Mutating a nanobody against a Caudoviricetes coil containing protein

The target is a coil containing protein from unclassified Caudoviricetes, possibly one domain of it.

Target sequence: MKIKPAIRTEKEIEQIVAGVGGTWVKARNARKKLTDWSNALLEEEINLQRSMIRKSRADGAKEGDLRCHFAEITRLELQKL

Starting nanobody, numbered sequentially along the chain: QVQLVESGGGVVQAGGSLRLSCAASGSTSSDKIIAWYRQAPGNVRRLVAAIDTRFNIINYEDSVRGRFTISRDNAENTVSLQMNSLKPEDTAIYYCNVLVLDDDGRITRSSWGQGTQVTVSS

All structures and effects on binding described here are computed predictions, not measurements.

Is binding to the target preserved in the candidate carrying Arg54Lys, Asp102Asn and Arg106Lys?

Result: It is predicted to be preserved and improved. In CDR2, binder Lys54 stays against target Phe70 and near target Arg57, and adds a salt bridge to target Glu63. In CDR3, Lys106 still rests on target Arg50 without the arginine's close approach of like charges, while position 102 makes no steady contact before or after. Binder Asp104 trades its salt bridge with target Arg57 for bridges with target Arg50 and Arg54. Better charge pairing may explain the gain, though no single mutation can be credited. This candidate becomes the working design.

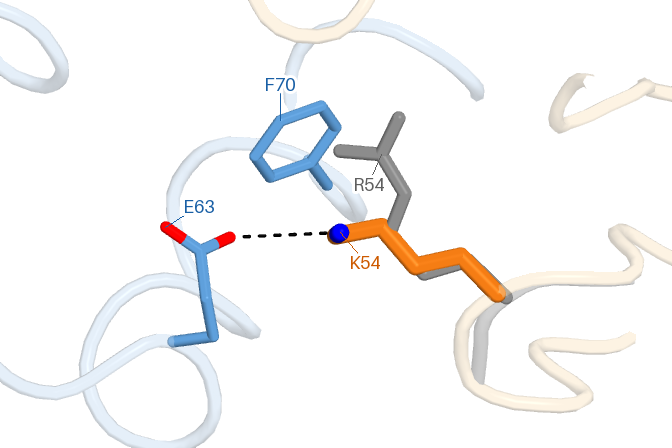
Arg54Lys beside target Glu63 and Phe70, with the old side chain gray, the new one orange and target residues blue. The close-ups each come from a single predicted structure, whose polar contacts are dashed; the text counts only contacts that most of the models share.

Does Asp104Lys make the working design a better binder?

Result: No, it is predicted to make a far worse one. Binder Asp104 forms salt bridges with target Arg50 and Arg54, and with lysine there the nanobody cannot be placed reliably. A positive side chain is probably repelled by these arginines. The mutation is dropped.

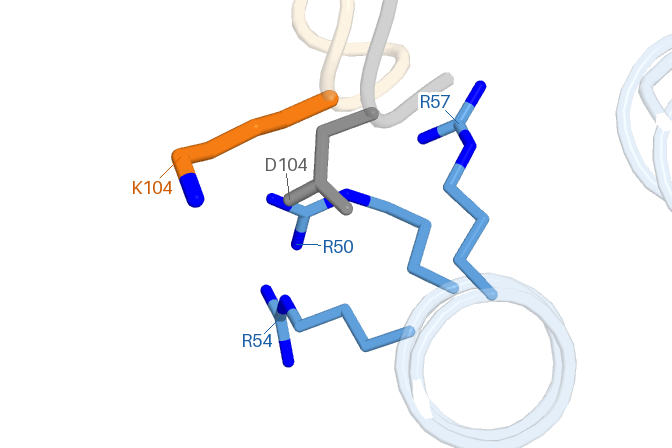
Asp104Lys laid onto the earlier pose, with target Arg50, Arg54 and Arg57.

After Asp31Asn, how well does the nanobody bind?

Result: Better than before, by prediction. Asp31 in CDR1 has no steady contact, whereas asparagine just grazes target Phe70. Binder Asp104 also switches its salt bridging from target Arg50 and Arg54 back to Arg57. A neutral amide may sit more comfortably than a charge beside an aromatic ring, but so light a contact explains little. The working design takes on Asn31.

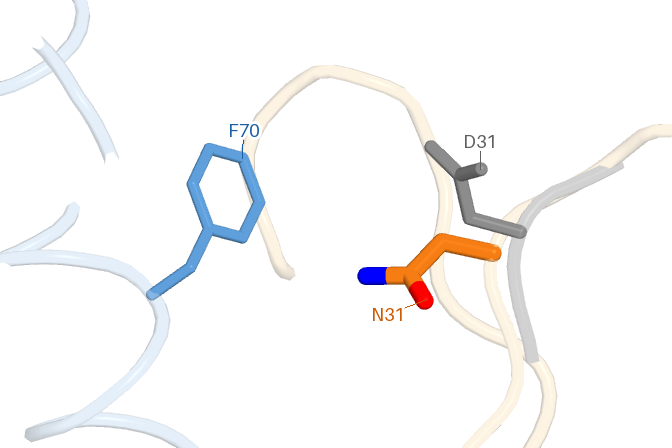
Asp31Asn with target Phe70.

Is binding preserved with Ile33Val, Ile57Pro and Gly105Ala together?

Result: No, predicted binding is greatly reduced. Binder Val33 keeps target Thr74 and reaches Leu78, and binder Ala105 gains a backbone hydrogen bond to target Arg50 and packing against Phe70 and Ile73. In CDR2, however, Pro57 gives up the isoleucine's contacts with target Arg67 and Ala71, while binder Ala50 and Lys54 come away from target Leu78 and Phe70, respectively. Proline restricts the backbone and may distort this region, although its effect is not isolated. None of these mutations is kept.

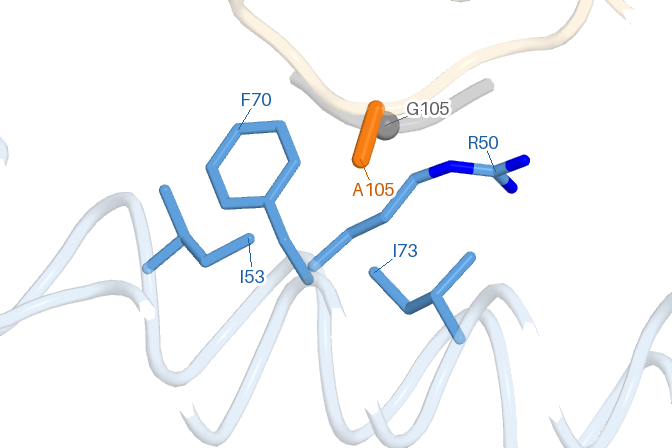
Gly105Ala with target Arg50, Ile53, Phe70 and Ile73.

Do Ile33Arg, Lys54Leu and Lys106Asn make the nanobody a better binder?

Result: No, a much worse one is predicted. In the working design, Ile33 lies against target Thr74, Lys54 pairs with target Glu63, and Lys106 leans on target Arg50. The candidate has no dependable pose, so its contacts cannot be read. A bulky charge at a packing position and the removal of a salt bridge are both plausible causes. The working design stands.

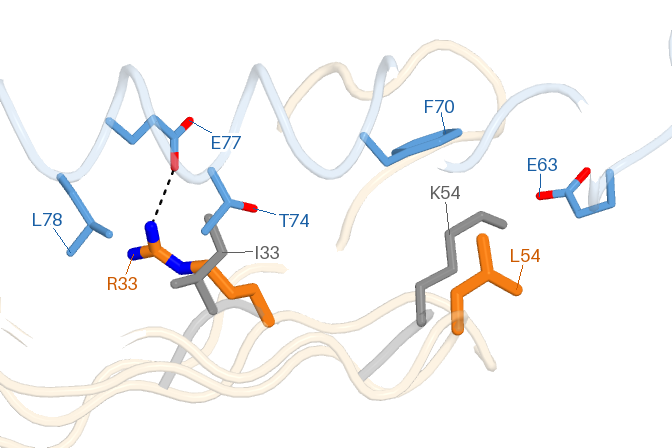
Lys54Leu and Ile33Arg with target Glu63, Phe70, Thr74, Glu77 and Leu78.

With Asn31 now in place, how well does the nanobody bind after Asp104Lys?

Result: It is expected to bind far less well. Binder Asp104 pairs with target Arg57 in this background, and reversing its charge again leaves the pose uncertain. Whichever arginine is the partner, this part of the target appears to disfavor a positive residue at binder position 104. Aspartate stays.

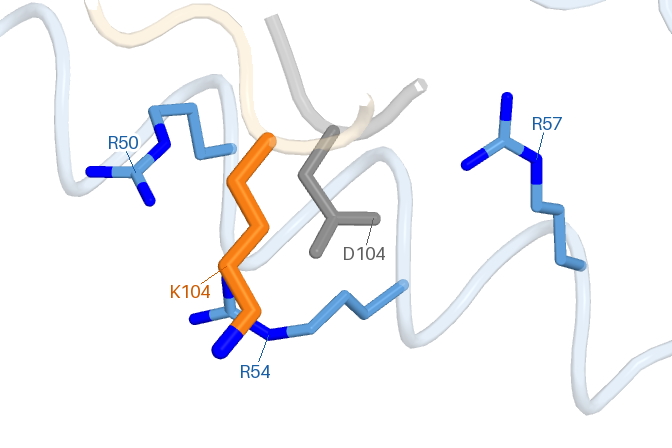
Asp104Lys superimposed on the earlier pose, alongside target Arg50, Arg54 and Arg57.

Is binding to the target preserved in the Asp103Ser candidate?

Result: Yes, it is essentially preserved in the prediction. Binder position 103 makes a backbone hydrogen bond to target Arg57 with either residue, which suggests that its negative charge is dispensable. With no gain, the working design keeps Asp103.

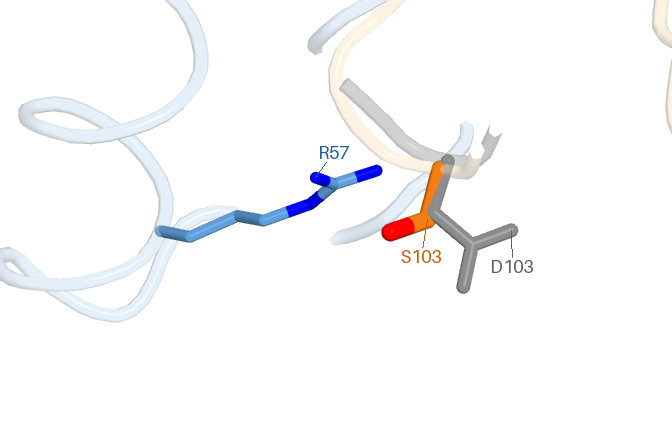
Asp103Ser with target Arg57.

Does Ile107Leu make the working design a better binder?

Result: No, it is computed to be far worse. Both side chains lie against target Glu77, but the surroundings change. Binder Leu101 gains contact with target Phe70 as binder Lys54 loses it, binder Phe55 leaves target Leu66, and binder Asp104 loses its salt bridge to target Arg57. Isoleucine branches closer to the backbone than leucine and may help hold CDR3 in shape. Ile107 is retained.

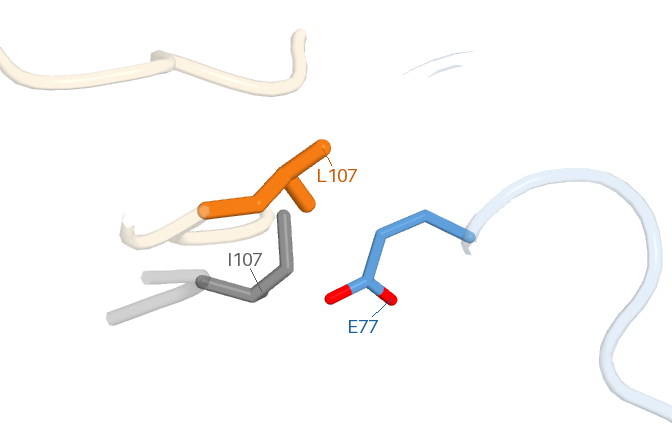
Ile107Leu with target Glu77.

After Leu101Gln, Gly105Asp and Lys106Val, how well does the nanobody bind?

Result: Much less well, according to the prediction. Beforehand, binder Leu101 brushes target Ile73, binder Gly105 lightly meets target Arg50, Phe70 and Ile73, and binder Lys106 rests on target Arg50. None of the replacements holds a steady contact. The pose shifts, and target Arg57 loses its links to binder Asp103 and Asp104. Polar groups may be poorly suited to the nonpolar patch around target Phe70 and Ile73, but the mutations cannot be judged separately. All are discarded.

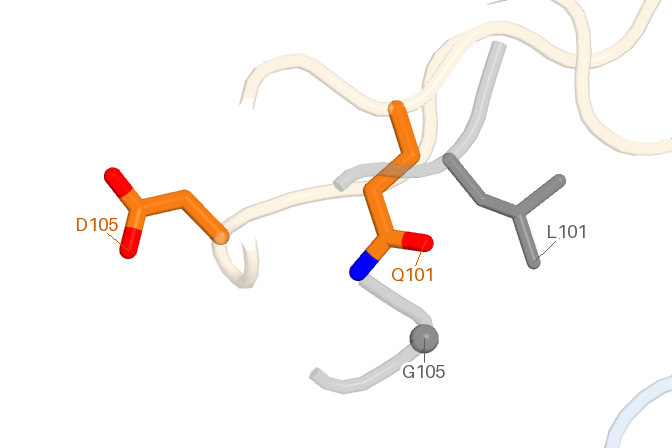
Gly105Asp and Leu101Gln, with the old binder laid onto the new pose and no target residue near enough to draw.

Is binding preserved in the Phe55Tyr candidate?

Result: Yes, predicted binding is about the same. Binder Tyr55 retains the packing against target Arg67 and Phe70 and the backbone hydrogen bond to Arg67. It loses target Leu66 but adds a hydrogen bond to the backbone of target Glu63. Binder Ile57 also replaces Lys54 against target Phe70. The shared aromatic ring seems to matter more than the hydroxyl, and Phe55 stays.

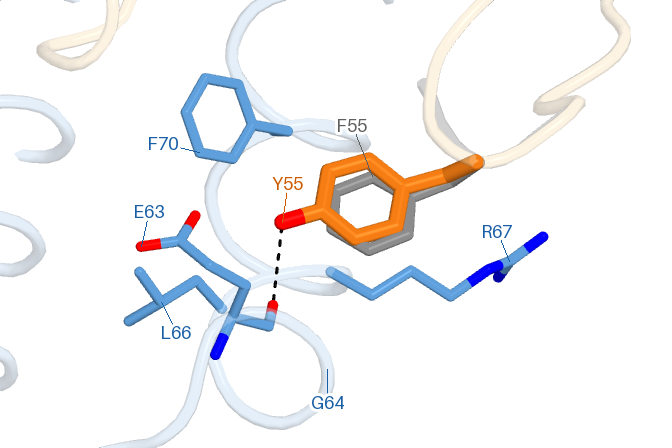
Phe55Tyr with target Glu63, Gly64, Leu66, Arg67 and Phe70.

Do Ser30Asp, Asn31Asp and Lys54Leu make a better binder?

Result: No, the modelled binding is far worse. Neither CDR1 aspartate makes a steady contact, and binder Leu54 lies against target Arg67 in place of the lysine's salt bridge to Glu63 and packing against Phe70. Binder Arg109 gains a salt bridge to target Glu77, but binder Asp104 loses its own to target Arg57. Undoing the favorable Asp31Asn and removing the lysine's charge may both contribute. The working design is unchanged.

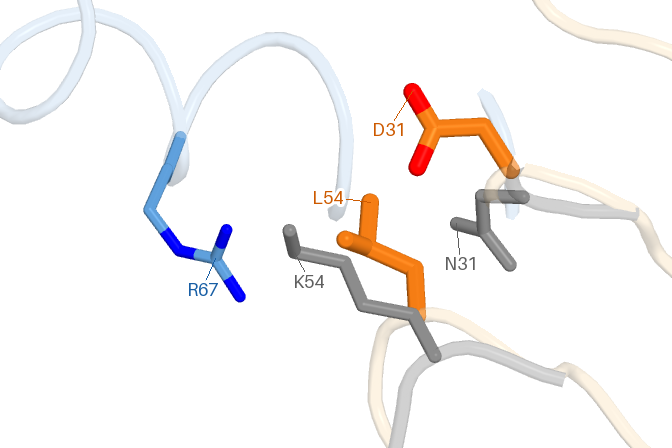
Lys54Leu and Asn31Asp with target Arg67, the old binder laid onto the new pose.

After Ile33Thr, Lys54Arg and Leu101Met, how well does the nanobody bind?

Result: It is predicted to bind less well. Binder Thr33 still meets target Thr74, and binder Arg54 keeps the salt bridge to target Glu63 but leaves Phe70. Binder Met101 settles against target Phe70 and Ile73, while binder Phe55 loses target Leu66. These mixed changes do not clearly explain the decline, though they suggest that added contacts need not mean a better design. The candidate is set aside.

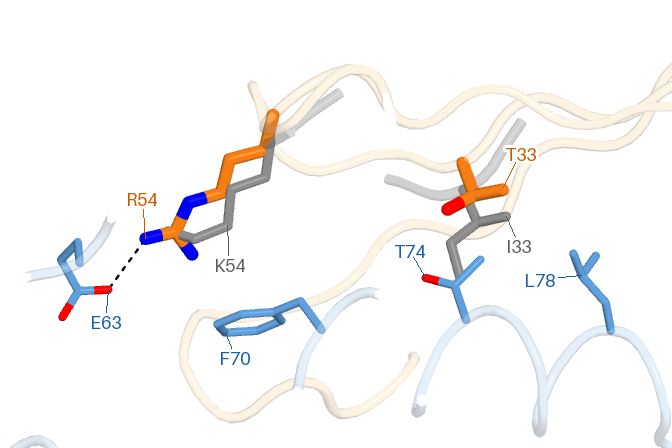
Lys54Arg and Ile33Thr with target Glu63, Phe70, Thr74 and Leu78.

Is binding to the target preserved with Ile33Leu?

Result: Yes, it is computed to be essentially unchanged. Binder Leu33 keeps the contact with target Thr74 and extends to Leu78. Either aliphatic shape appears to fit here, unlike the same swap at binder position 107. The working design keeps Ile33.

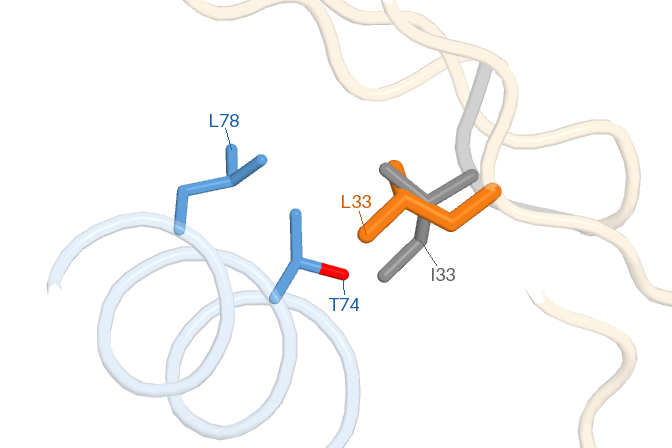
Ile33Leu with target Thr74 and Leu78.

Does Asp52Leu make the nanobody a better binder?

Result: Yes, it is predicted to. Asp52 in CDR2 has no steady contact, whereas leucine sits against target Phe70. Binder Leu101 also closes onto that ring, binder Phe55 reaches target Glu63, and binder Gly105 gains a backbone hydrogen bond to target Arg50. Binder Lys54 is no longer close to the like charge of target Arg57. Replacing a carboxylate with a hydrocarbon probably lets the nanobody shield the aromatic ring from water more fully. Leu52 joins the working design.

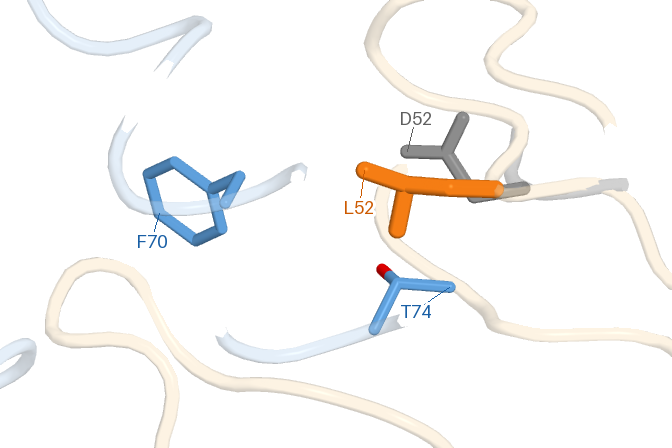
Asp52Leu with target Phe70 and Thr74.

After Leu101Gly, Gly105His and Ile107Thr, how well does the nanobody bind?

Result: Its predicted binding falls sharply. Binder Gly101 has no side chain to cover target Phe70. Binder His105 keeps the backbone hydrogen bond to target Arg50, and binder Thr107 adds hydrogen bonds to target Arg50 and Glu77. However, binder Asp103 loses its bond to target Arg57, and binder Asp104 comes off target Arg54. The new polar contacts apparently cannot offset the lost packing and the disturbance to CDR3. None of the mutations is carried forward.

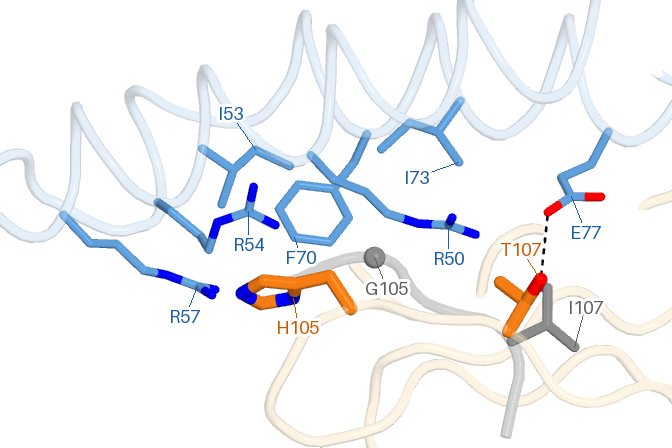
Gly105His and Ile107Thr with target residues including Arg50, Phe70, Ile73 and Glu77.

Is binding preserved in the Phe55Glu candidate?

Result: No, the prediction is a large loss. Binder Phe55 nestles among target Glu63, Leu66, Arg67 and Phe70. With glutamate, the nanobody adopts a different pose, in which the new residue forms a salt bridge with target Lys33. The ring probably anchors the original pose in a way that a small charged group cannot. Phe55 remains.

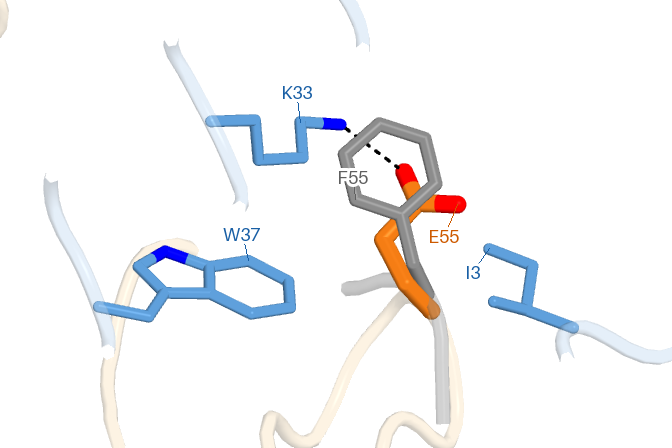
Phe55Glu with target Ile3, Lys33 and Trp37, the old binder laid onto the new pose.

Does Asp103Leu make the working design a better binder?

Result: No, it is predicted to be no different. The backbone hydrogen bond to target Arg57 survives with a nonpolar residue, as expected for a contact made by the main chain. The mutation is not adopted.

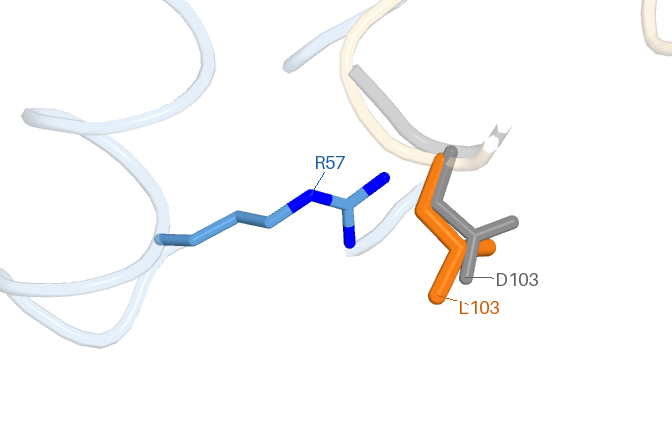
Asp103Leu with target Arg57.

After Asp103Arg, how well does the nanobody bind?

Result: About as well as before, by prediction. Binder Arg103 keeps the backbone hydrogen bond and lies against target Arg57, bringing like charges close together. The added packing may offset the repulsion, or the side chain may simply matter little here. Asp103 is kept.

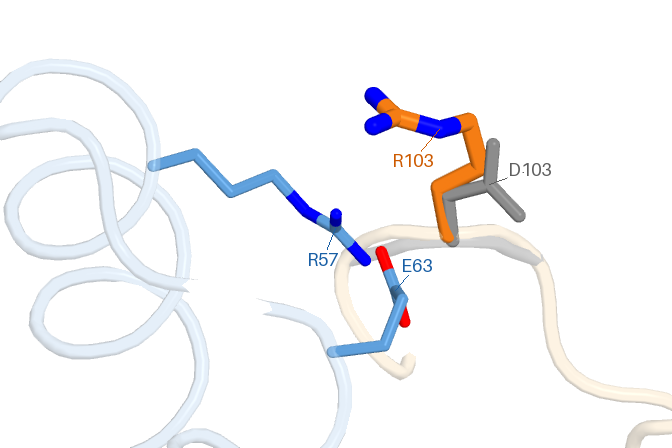
Asp103Arg with target Arg57 and Glu63.

The best design overall carries Asp31Asn, Asp52Leu, Arg54Lys, Asp102Asn and Arg106Lys. It is predicted to bind far better than the starting nanobody, and its interface is modelled with confidence.

Final sequence: QVQLVESGGGVVQAGGSLRLSCAASGSTSSNKIIAWYRQAPGNVRRLVAAILTKFNIINYEDSVRGRFTISRDNAENTVSLQMNSLKPEDTAIYYCNVLVLNDDGKITRSSWGQGTQVTVSS

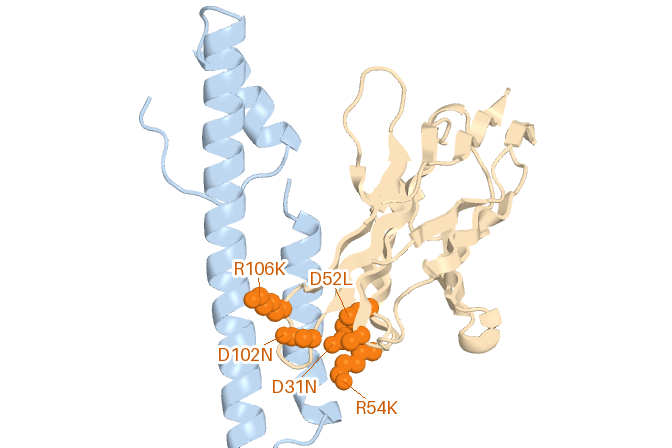
The whole final complex, with the target pale blue, the binder pale orange and the side chains that differ from the start as orange spheres.

On this helical target, the predictions favor nonpolar cover for target Phe70, supplied by binder Leu52, Leu101 and an aromatic ring at 55, either phenylalanine or tyrosine. Neutral asparagine is preferred to aspartate at binder position 31. The packing extends through binder Ile57 on target Arg67 and Ala71, isoleucine or leucine at binder position 33 on target Thr74, and binder Leu47, Ala50 and Asn59 on target Leu78.

Around that core, the predictions favor binder Lys54 paired with target Glu63, binder Asp104 facing the target's arginines, and binder Ile107 against target Glu77. Binder Gly105 and Lys106 meet target Arg50, though neither is tested alone, while binder position 103 bonds through its backbone and accepts varied side chains. The clearest things to avoid in the binder are lysine at 104, glutamate at 55 and leucine at 107. Proline at 57, arginine at 33, leucine at 54 and combined mutations at 101 and 105 are also suspect, but appear only alongside other changes.